The target was a bacterial anti-sigma factor, possibly a single domain of the full protein.

Target sequence: MKQTDEITIKLGKDEALVLFEFLSRINDKDSKEIFEDQAEQKTLWILEGQLEKQLVEPFKPDYKDIIKEARNKIRDEE

The site was largely helical, including target residues F20 to D28 and K42 to K53, and continued through a stretch bearing V56, P58, F59 and P61. An 86-residue minibinder faced it with helix 1, the following loop and helix 3.

Starting binder sequence: GLLRKIQNLQREMREHIKESPEPFLGLGMRASAQIAREAAEEAKKDPELAKTVEATNRVFAKMVKNKLRMNGMDVEQAIADYEAAQ

Here is the predicted structure of the unmutated complex.
């Protein structure tokens, strides 16, 4: 195993799902105006990839309902 | 059944996402071709299978695109190079 400077972040499943759906949408847009540097964009590609290998839900036919429920659990508003 | 074969392909893609981009591109292309070959007729008459096939193809395409761009590659050129080498 190659030694590297790494940090570990823990997310609940609902948080990981909501973040993944957001990253998928943002990274699909190919938008440049929200980034100050391409390194930010590439970092988001990498984060999306790390979430991709952890989640089966995007493959499920009811994924839209799964995301809706995850958002409901996290949202602070009524 | 076909659903289980599709789920096995989904798991294979997730487990190999750390591969170098060229082997992973090949894996994604072969997985999509297998679904097209084996599931297309049954998906026409099974709406739930059709939804699973559509979701699977969409996610595979995103996984491949993301892997290629993370590695600084031109997505269209990398696919063209793969196809030329077949």
């Amino acid at each position: 195993m190659k030694q590297t400077d790494e940090i570990t972040i823990k997310l609940g499943k609902d948080e990981a799902l909501v973040l993944f759906e957001f990253l998928s949408r943002i990274n699909d847009k190919d938008s440049k105006e929200i980034f100050e540097d391409q390194a930010e964009q590439k970092t988001l590609w990498i984060l999306e990839g790390q979430l991709e290998k952890q989640l089966v839900e995007p493959f499920k036919p009811d994924y839209k309902d799964i995301i809706k429920e995850a958002r409901n659990k996290i949202r602070d508003e009524e | 059944g076909l659903l289980r074969k599709i789920q096995n392909l989904q798991r294979e893609m997730r487990e190999h996402i750390k591969e170098s981009p060229e082997p992973f591109l090949g894996l994604g292309m072969r997985a999509s071709a297998q679904i097209a070959r084996e599931a297309a007729e049954e998906a026409k008459k099974d709406p739930e299978l059709a939804k699973t096939v559509e979701a699977t193809n969409r996610v595979f395409a995103k996984m491949v695109k993301n892997k290629l761009r993370m590695n600084g590659m031109d997505v269209e050129q990398a696919i063209a190079d793969y196809e030329a080498a077949q």

All structures were predicted, and each outcome was computed by comparing modelled interfaces rather than measured. Each trial was built on the working design, the best variant up to that point.

## Trial 1: R69E

R69E was predicted to be highly detrimental to binding relative to the starting design. In helix 3, binder R69 had hydrogen-bonded to the backbone of target N27, lain against W45 and formed a salt bridge with target E48. The mutant could not be placed reliably. Glutamate presumably lacked arginine's reach and hydrogen-bond donors, and brought negative charge to an acidic patch.

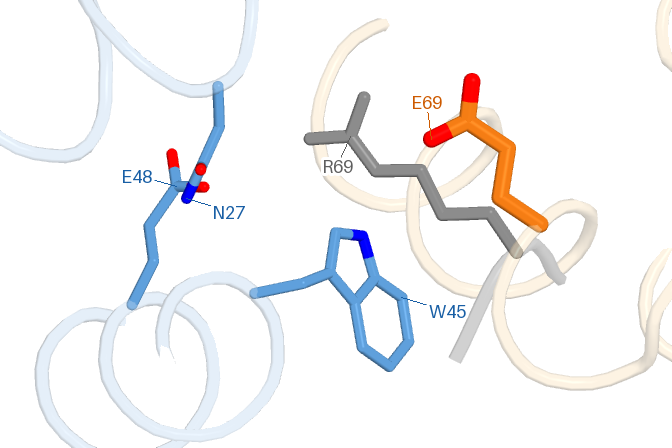
R69E near target N27, W45 and E48, with the old side chain gray, the new one orange and target residues blue. Here and below, any dashes link polar atoms that lie close in one sampled model; the text counts only contacts that most of the models share.

## Trial 2: Q10L

With Q10L in place, predicted engagement of the target was far worse than for the working design. Binder Q10, in helix 1, had rested against target F59. Although leucine usually suits an aromatic neighbor, no dependable binding mode emerged, and the original contact did not explain why.

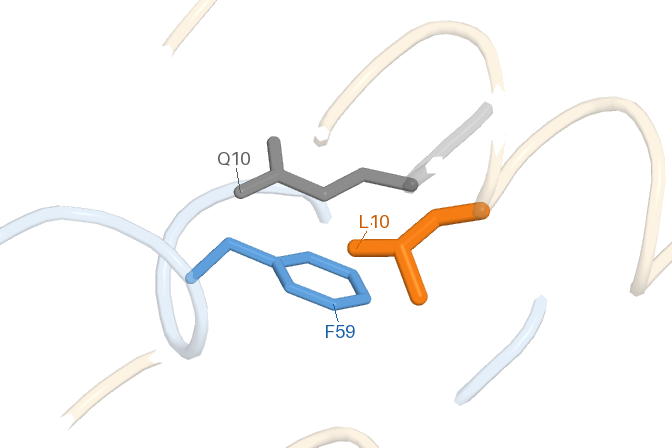
Q10L overlaid on the earlier design's pose, beside target F59.

## Trial 3: R14L

Carrying R14L, the binder was expected to interact far more weakly than the working design. Binder R14, one turn beyond Q10, had lain across target V56 and F59, whereas the mutant's placement was uncertain. Arginine's length or polar tip may have mattered even beside these nonpolar residues.

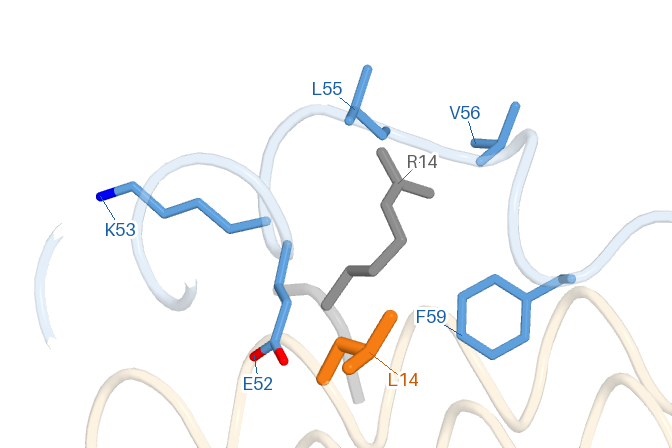
R14L overlaid on the earlier design's pose, near target K53, V56 and F59.

## Trial 4: K18D

K18D was predicted to be highly beneficial for binding relative to the working design. In the loop after helix 1, binder K18 had sat close to the similarly charged target K53. Aspartate formed a salt bridge with that lysine, probably turning repulsion into attraction. Binder R14 also gained a hydrogen bond to the target K53 backbone and binder M63 met target E52, while binder M70 lost its backbone hydrogen bond to target K42. K18D was carried forward.

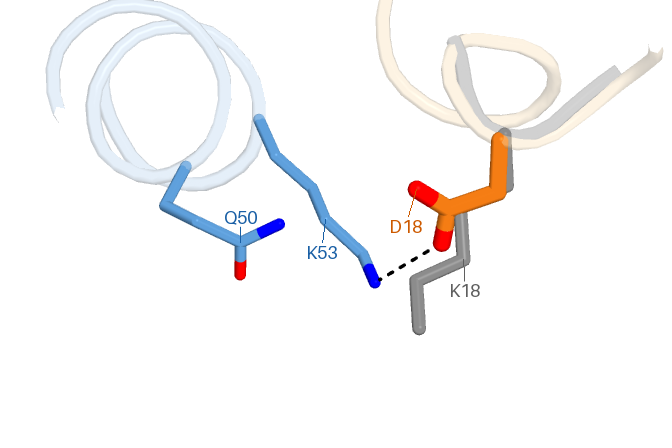
K18D with target Q50 and K53.

## Trial 5: Q10V

With Q10V, the modelled binder engaged the target far less well than the working design. Valine touched target F59, as glutamine had, so the contacts did not account for the drop. As with leucine, losing the polar amide may have contributed.

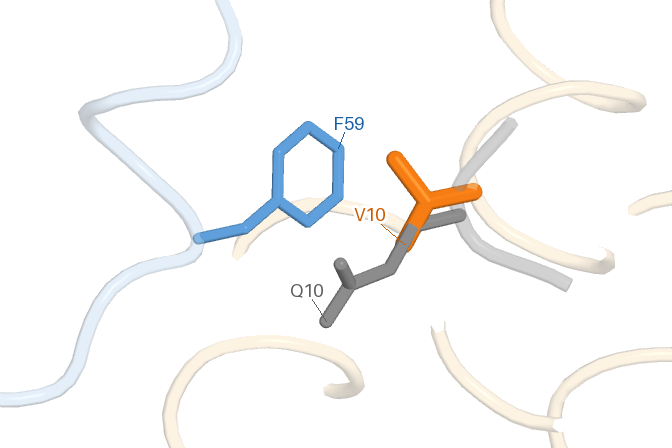
Q10V beside target F59.

## Trial 6: Q10F

The binder carrying Q10F formed a far weaker predicted interaction than the working design. A phenyl ring could in principle stack on target F59, the glutamine's partner, but no reliable arrangement of the complex was obtained. Added hydrophobicity again seemed a poor substitute for glutamine.

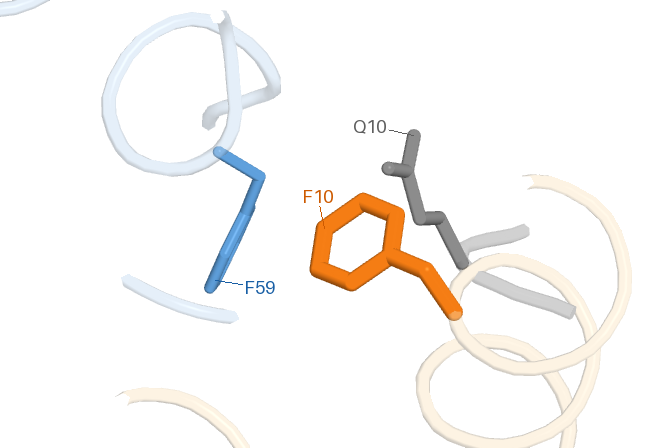
Q10F beside target F59.

## Trial 7: I17L and N66E

Together, I17L and N66E were expected to impair binding severely relative to the working design. Binder I17 had contacted target K53 from the loop, while binder N66 in helix 3 had rested on target W45 and hydrogen-bonded to its backbone. The double mutant had no well-defined position. Glutamate cannot donate a hydrogen bond as asparagine does, a plausible cause, but neither mutation was tested alone.

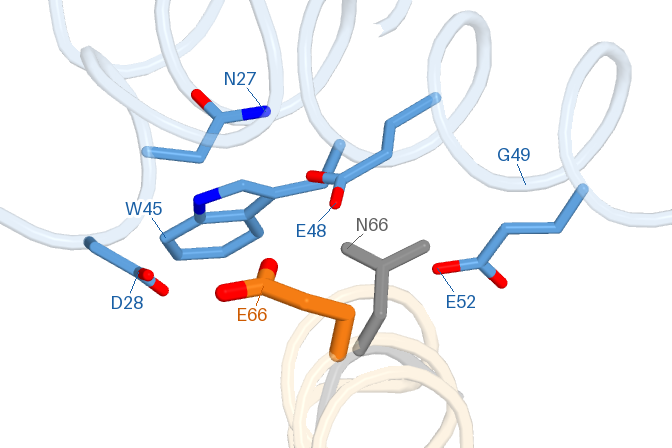
N66E overlaid on the earlier design's pose, near target D28, W45, E48 and E52.

## Trial 8: R14H and V59R

With R14H and V59R in place, computed engagement was far poorer than for the working design. Histidine kept the contact with target V56 but lost target F59, and hydrogen-bonded to the backbone of target E52 instead of K53. In helix 3, the new arginine retained valine's contacts with target P58 and F59, adding target F20 and a salt bridge to E52. Binder A55 also lost target F59. Thinner coverage of that ring may have outweighed the gains, though the two mutations' effects were not separated.

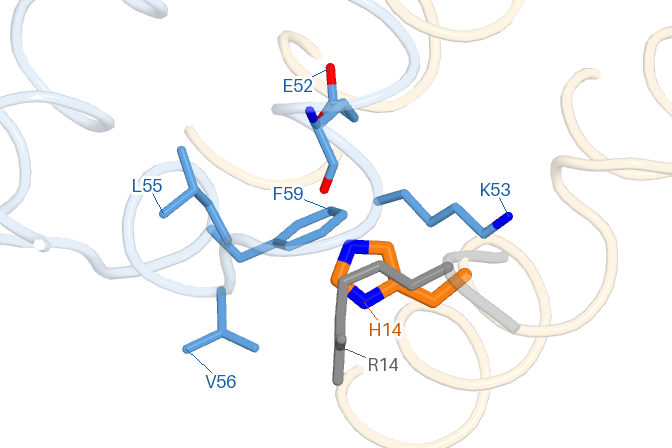
R14H with target E52, K53, V56 and F59.

## Trial 9: E48D

The binder mutation E48D was predicted to be roughly neutral for binding relative to the working design. This helix 3 glutamate had only grazed target P61, and the shorter aspartate made no persistent contact. A charge-preserving change at the rim apparently mattered little, and it was not retained.

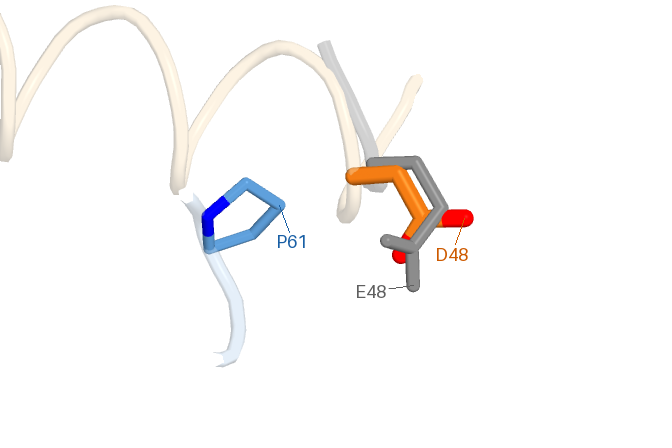
Binder E48D near target P61.

## Trial 10: R14P

With R14P, the target was expected to be engaged far worse than by the working design. Binder R14 had hydrogen-bonded to the target K53 backbone and covered target V56 and F59, but the proline variant could not be positioned with confidence. Losing the long side chain was probably costly again, and proline may also have distorted helix 1.

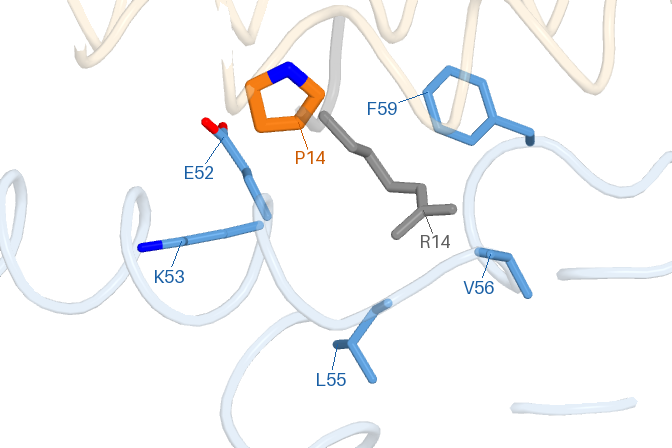
R14P overlaid on the earlier design's pose, near target K53, V56 and F59.

## Trial 11: P23A and M70V

Carrying P23A and M70V, the binder formed a stronger predicted interaction than the working design. Binder position 23, in helix 2, had no lasting target contact before or after. In helix 3, valine lay against target W45 and I46, as methionine had, so the contacts left the gain unexplained. Alanine may have steadied helix 2, or the less flexible valine may have suited the nonpolar patch. Both mutations were kept.

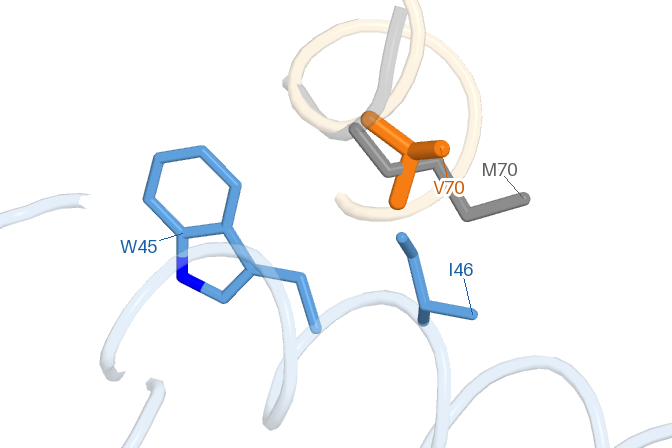
M70V with target W45 and I46.

## Trial 12: K62I

K62I was computed to benefit binding relative to the working design. In helix 3, binder K62 had hydrogen-bonded to target S24 and paired with D28. Isoleucine instead settled against target F20 and S24. Binder K65 and R69 took up salt bridges with target D28, and binder R58 gained one with target E21. Meanwhile, R69 gave up its bridge to target E48, and binder R14 its packing against target K53. The new nonpolar contact and rearranged charge pairs probably outweighed these losses. K62I joined the working design.

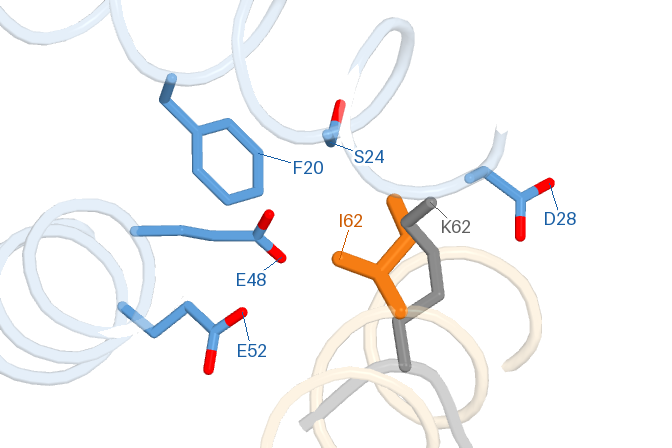
K62I with target F20, S24 and D28.

## Trial 13: K51Y

With K51Y in place, modelled engagement fell far below that of the working design. Binder K51 in helix 3 had touched target P61, and tyrosine reached both target K60 and P61. The wider contact did not explain the decline, although the ring's bulk or the lost positive charge may have been unfavorable.

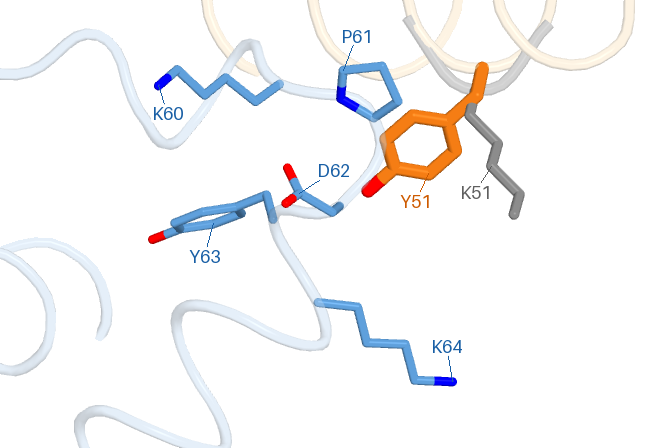
K51Y with target K60, P61, D62, Y63 and K64.

## Trial 14: R58K and F60S

Carrying R58K and F60S, the binder had a far weaker predicted interaction than the working design. In helix 3, binder R58 had paired with target E21, and binder F60 had leaned on target F59. The variant adopted no trustworthy binding mode. Serine's lack of an aromatic surface, lysine's shorter reach, or both could have been responsible.

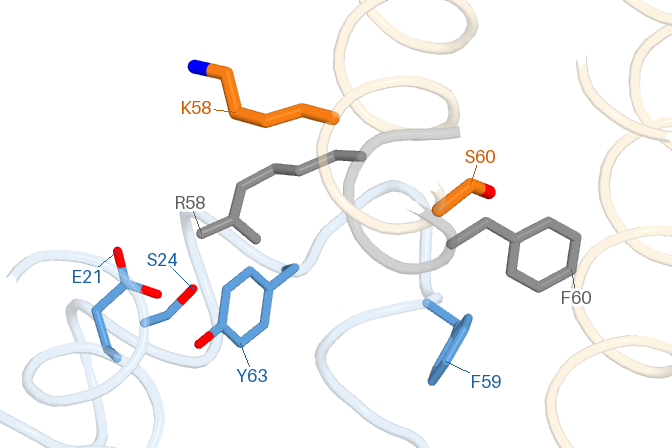
R58K and F60S with target E21, S24, F59 and Y63.

## Trial 15: R69Y

R69Y was predicted to be very harmful to binding relative to the working design. Binder R69 had joined the target's N27 backbone, D28 carboxylate and W45 ring, whereas the tyrosine variant's placement was unresolved. Together with R69E, this suggested that the position needed arginine's charge and hydrogen bonding as well as packing.

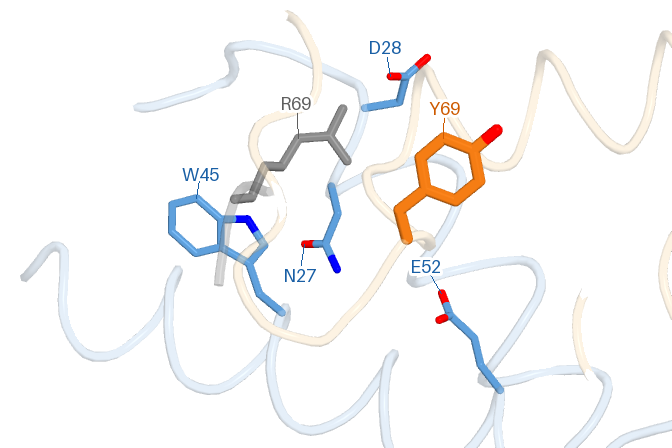
R69Y overlaid on the earlier design's pose, near target N27, D28 and W45.

## Trial 16: R58K and F60I

With R58K and F60I, predicted engagement was far worse than for the working design. Neither new residue contacted the target consistently, so their links to target E21 and F59 disappeared. Binder I62 lost target F20, and binder R69 switched from target D28 to E48 while gaining packing against N27. A hydrophobic residue at binder position 60 thus did not rescue the pair, but because both double mutants contained R58K, the cause remained ambiguous.

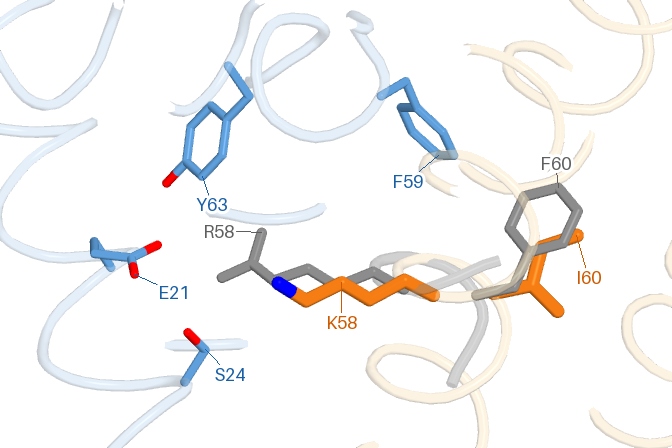
R58K and F60I with target E21, S24, F59 and Y63.

## Trial 17: K65Y

The binder carrying K65Y was computed to interact much more weakly than the working design. Binder K65 in helix 3 had formed a salt bridge with target D28, while tyrosine found no stable partner. Binder I62 also lost target F20 and S24, and binder N66 lost target E48. A new hydrogen bond from binder R58 to target S24 and packing of binder R69 on target N27 apparently did not compensate. The lysine may have helped seat this part of the helix.

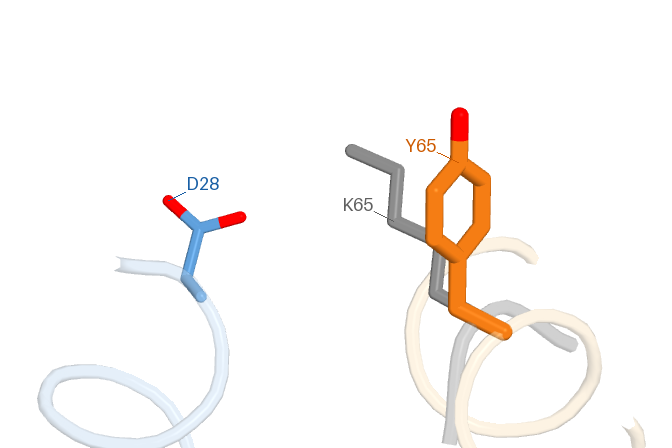
K65Y beside target D28.

## Trial 18: Q10W

Q10W was expected to be strongly detrimental to binding relative to the working design. Tryptophan kept glutamine's contact with target F59 and added P58. However, binder R14 lost target V56 and F59, and binder K51 lost target P61, suggesting that the large ring disturbed the surrounding fit. All the replacements tried here were consistent with a preference for a slender, polar side chain.

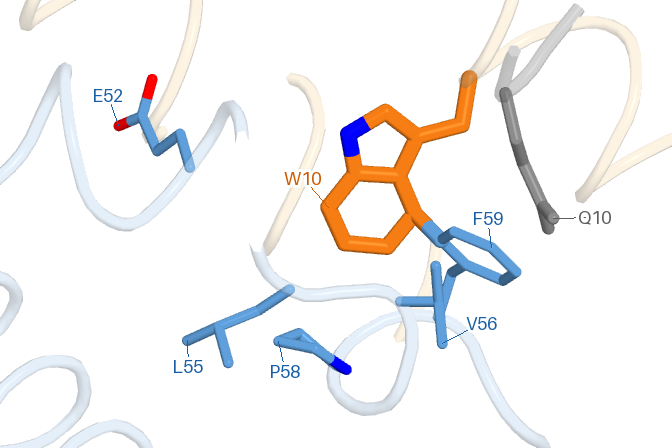
Q10W with target V56, P58 and F59.

## The best design and what the predictions favored

The best design combined K18D, P23A, K62I and M70V. Its interface was modelled with confidence, and its predicted binding was far better than that of the starting design.

Final binder sequence: GLLRKIQNLQREMREHIDESPEAFLGLGMRASAQIAREAAEEAKKDPELAKTVEATNRVFAIMVKNKLRVNGMDVEQAIADYEAAQ

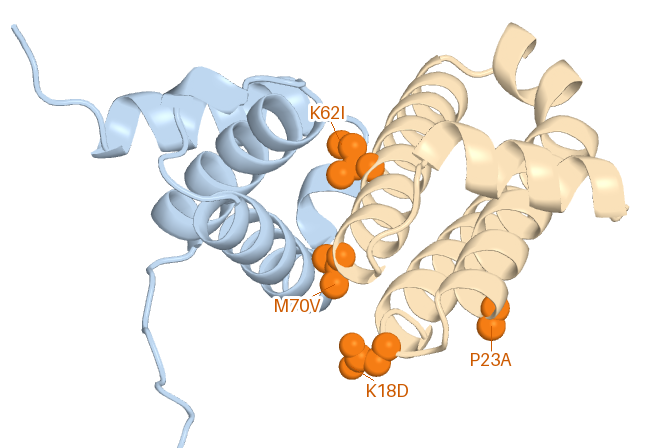
The final complex, with the target pale blue, the binder pale orange and side chains that differ from the start as orange spheres.

The predictions favored enclosing target F59 with binder Q10 and R14 from helix 1 and A55, T56, V59 and F60 from helix 3. Glutamine at 10 and arginine at 14 outperformed every variant that replaced them. Elsewhere, the preferred binder had branched nonpolar residues at 62, against target F20, and at 70, against target W45 and I46, with asparagine at 66 bonding to the W45 backbone. Evidence for binder positions 59, 60, 66 and 70 came only from paired mutations.

They also favored complementary charges: an acidic residue at binder position 18 opposite target K53, and basic residues at 65 and 69, and possibly 58, opposite target D28 and E21. They argued against a like charge beside target K53, hydrophobic residues at binder position 10, shorter side chains at 14, glutamate at 69, and tyrosine at 51, 65 or 69, even where the replacement touched more of the target.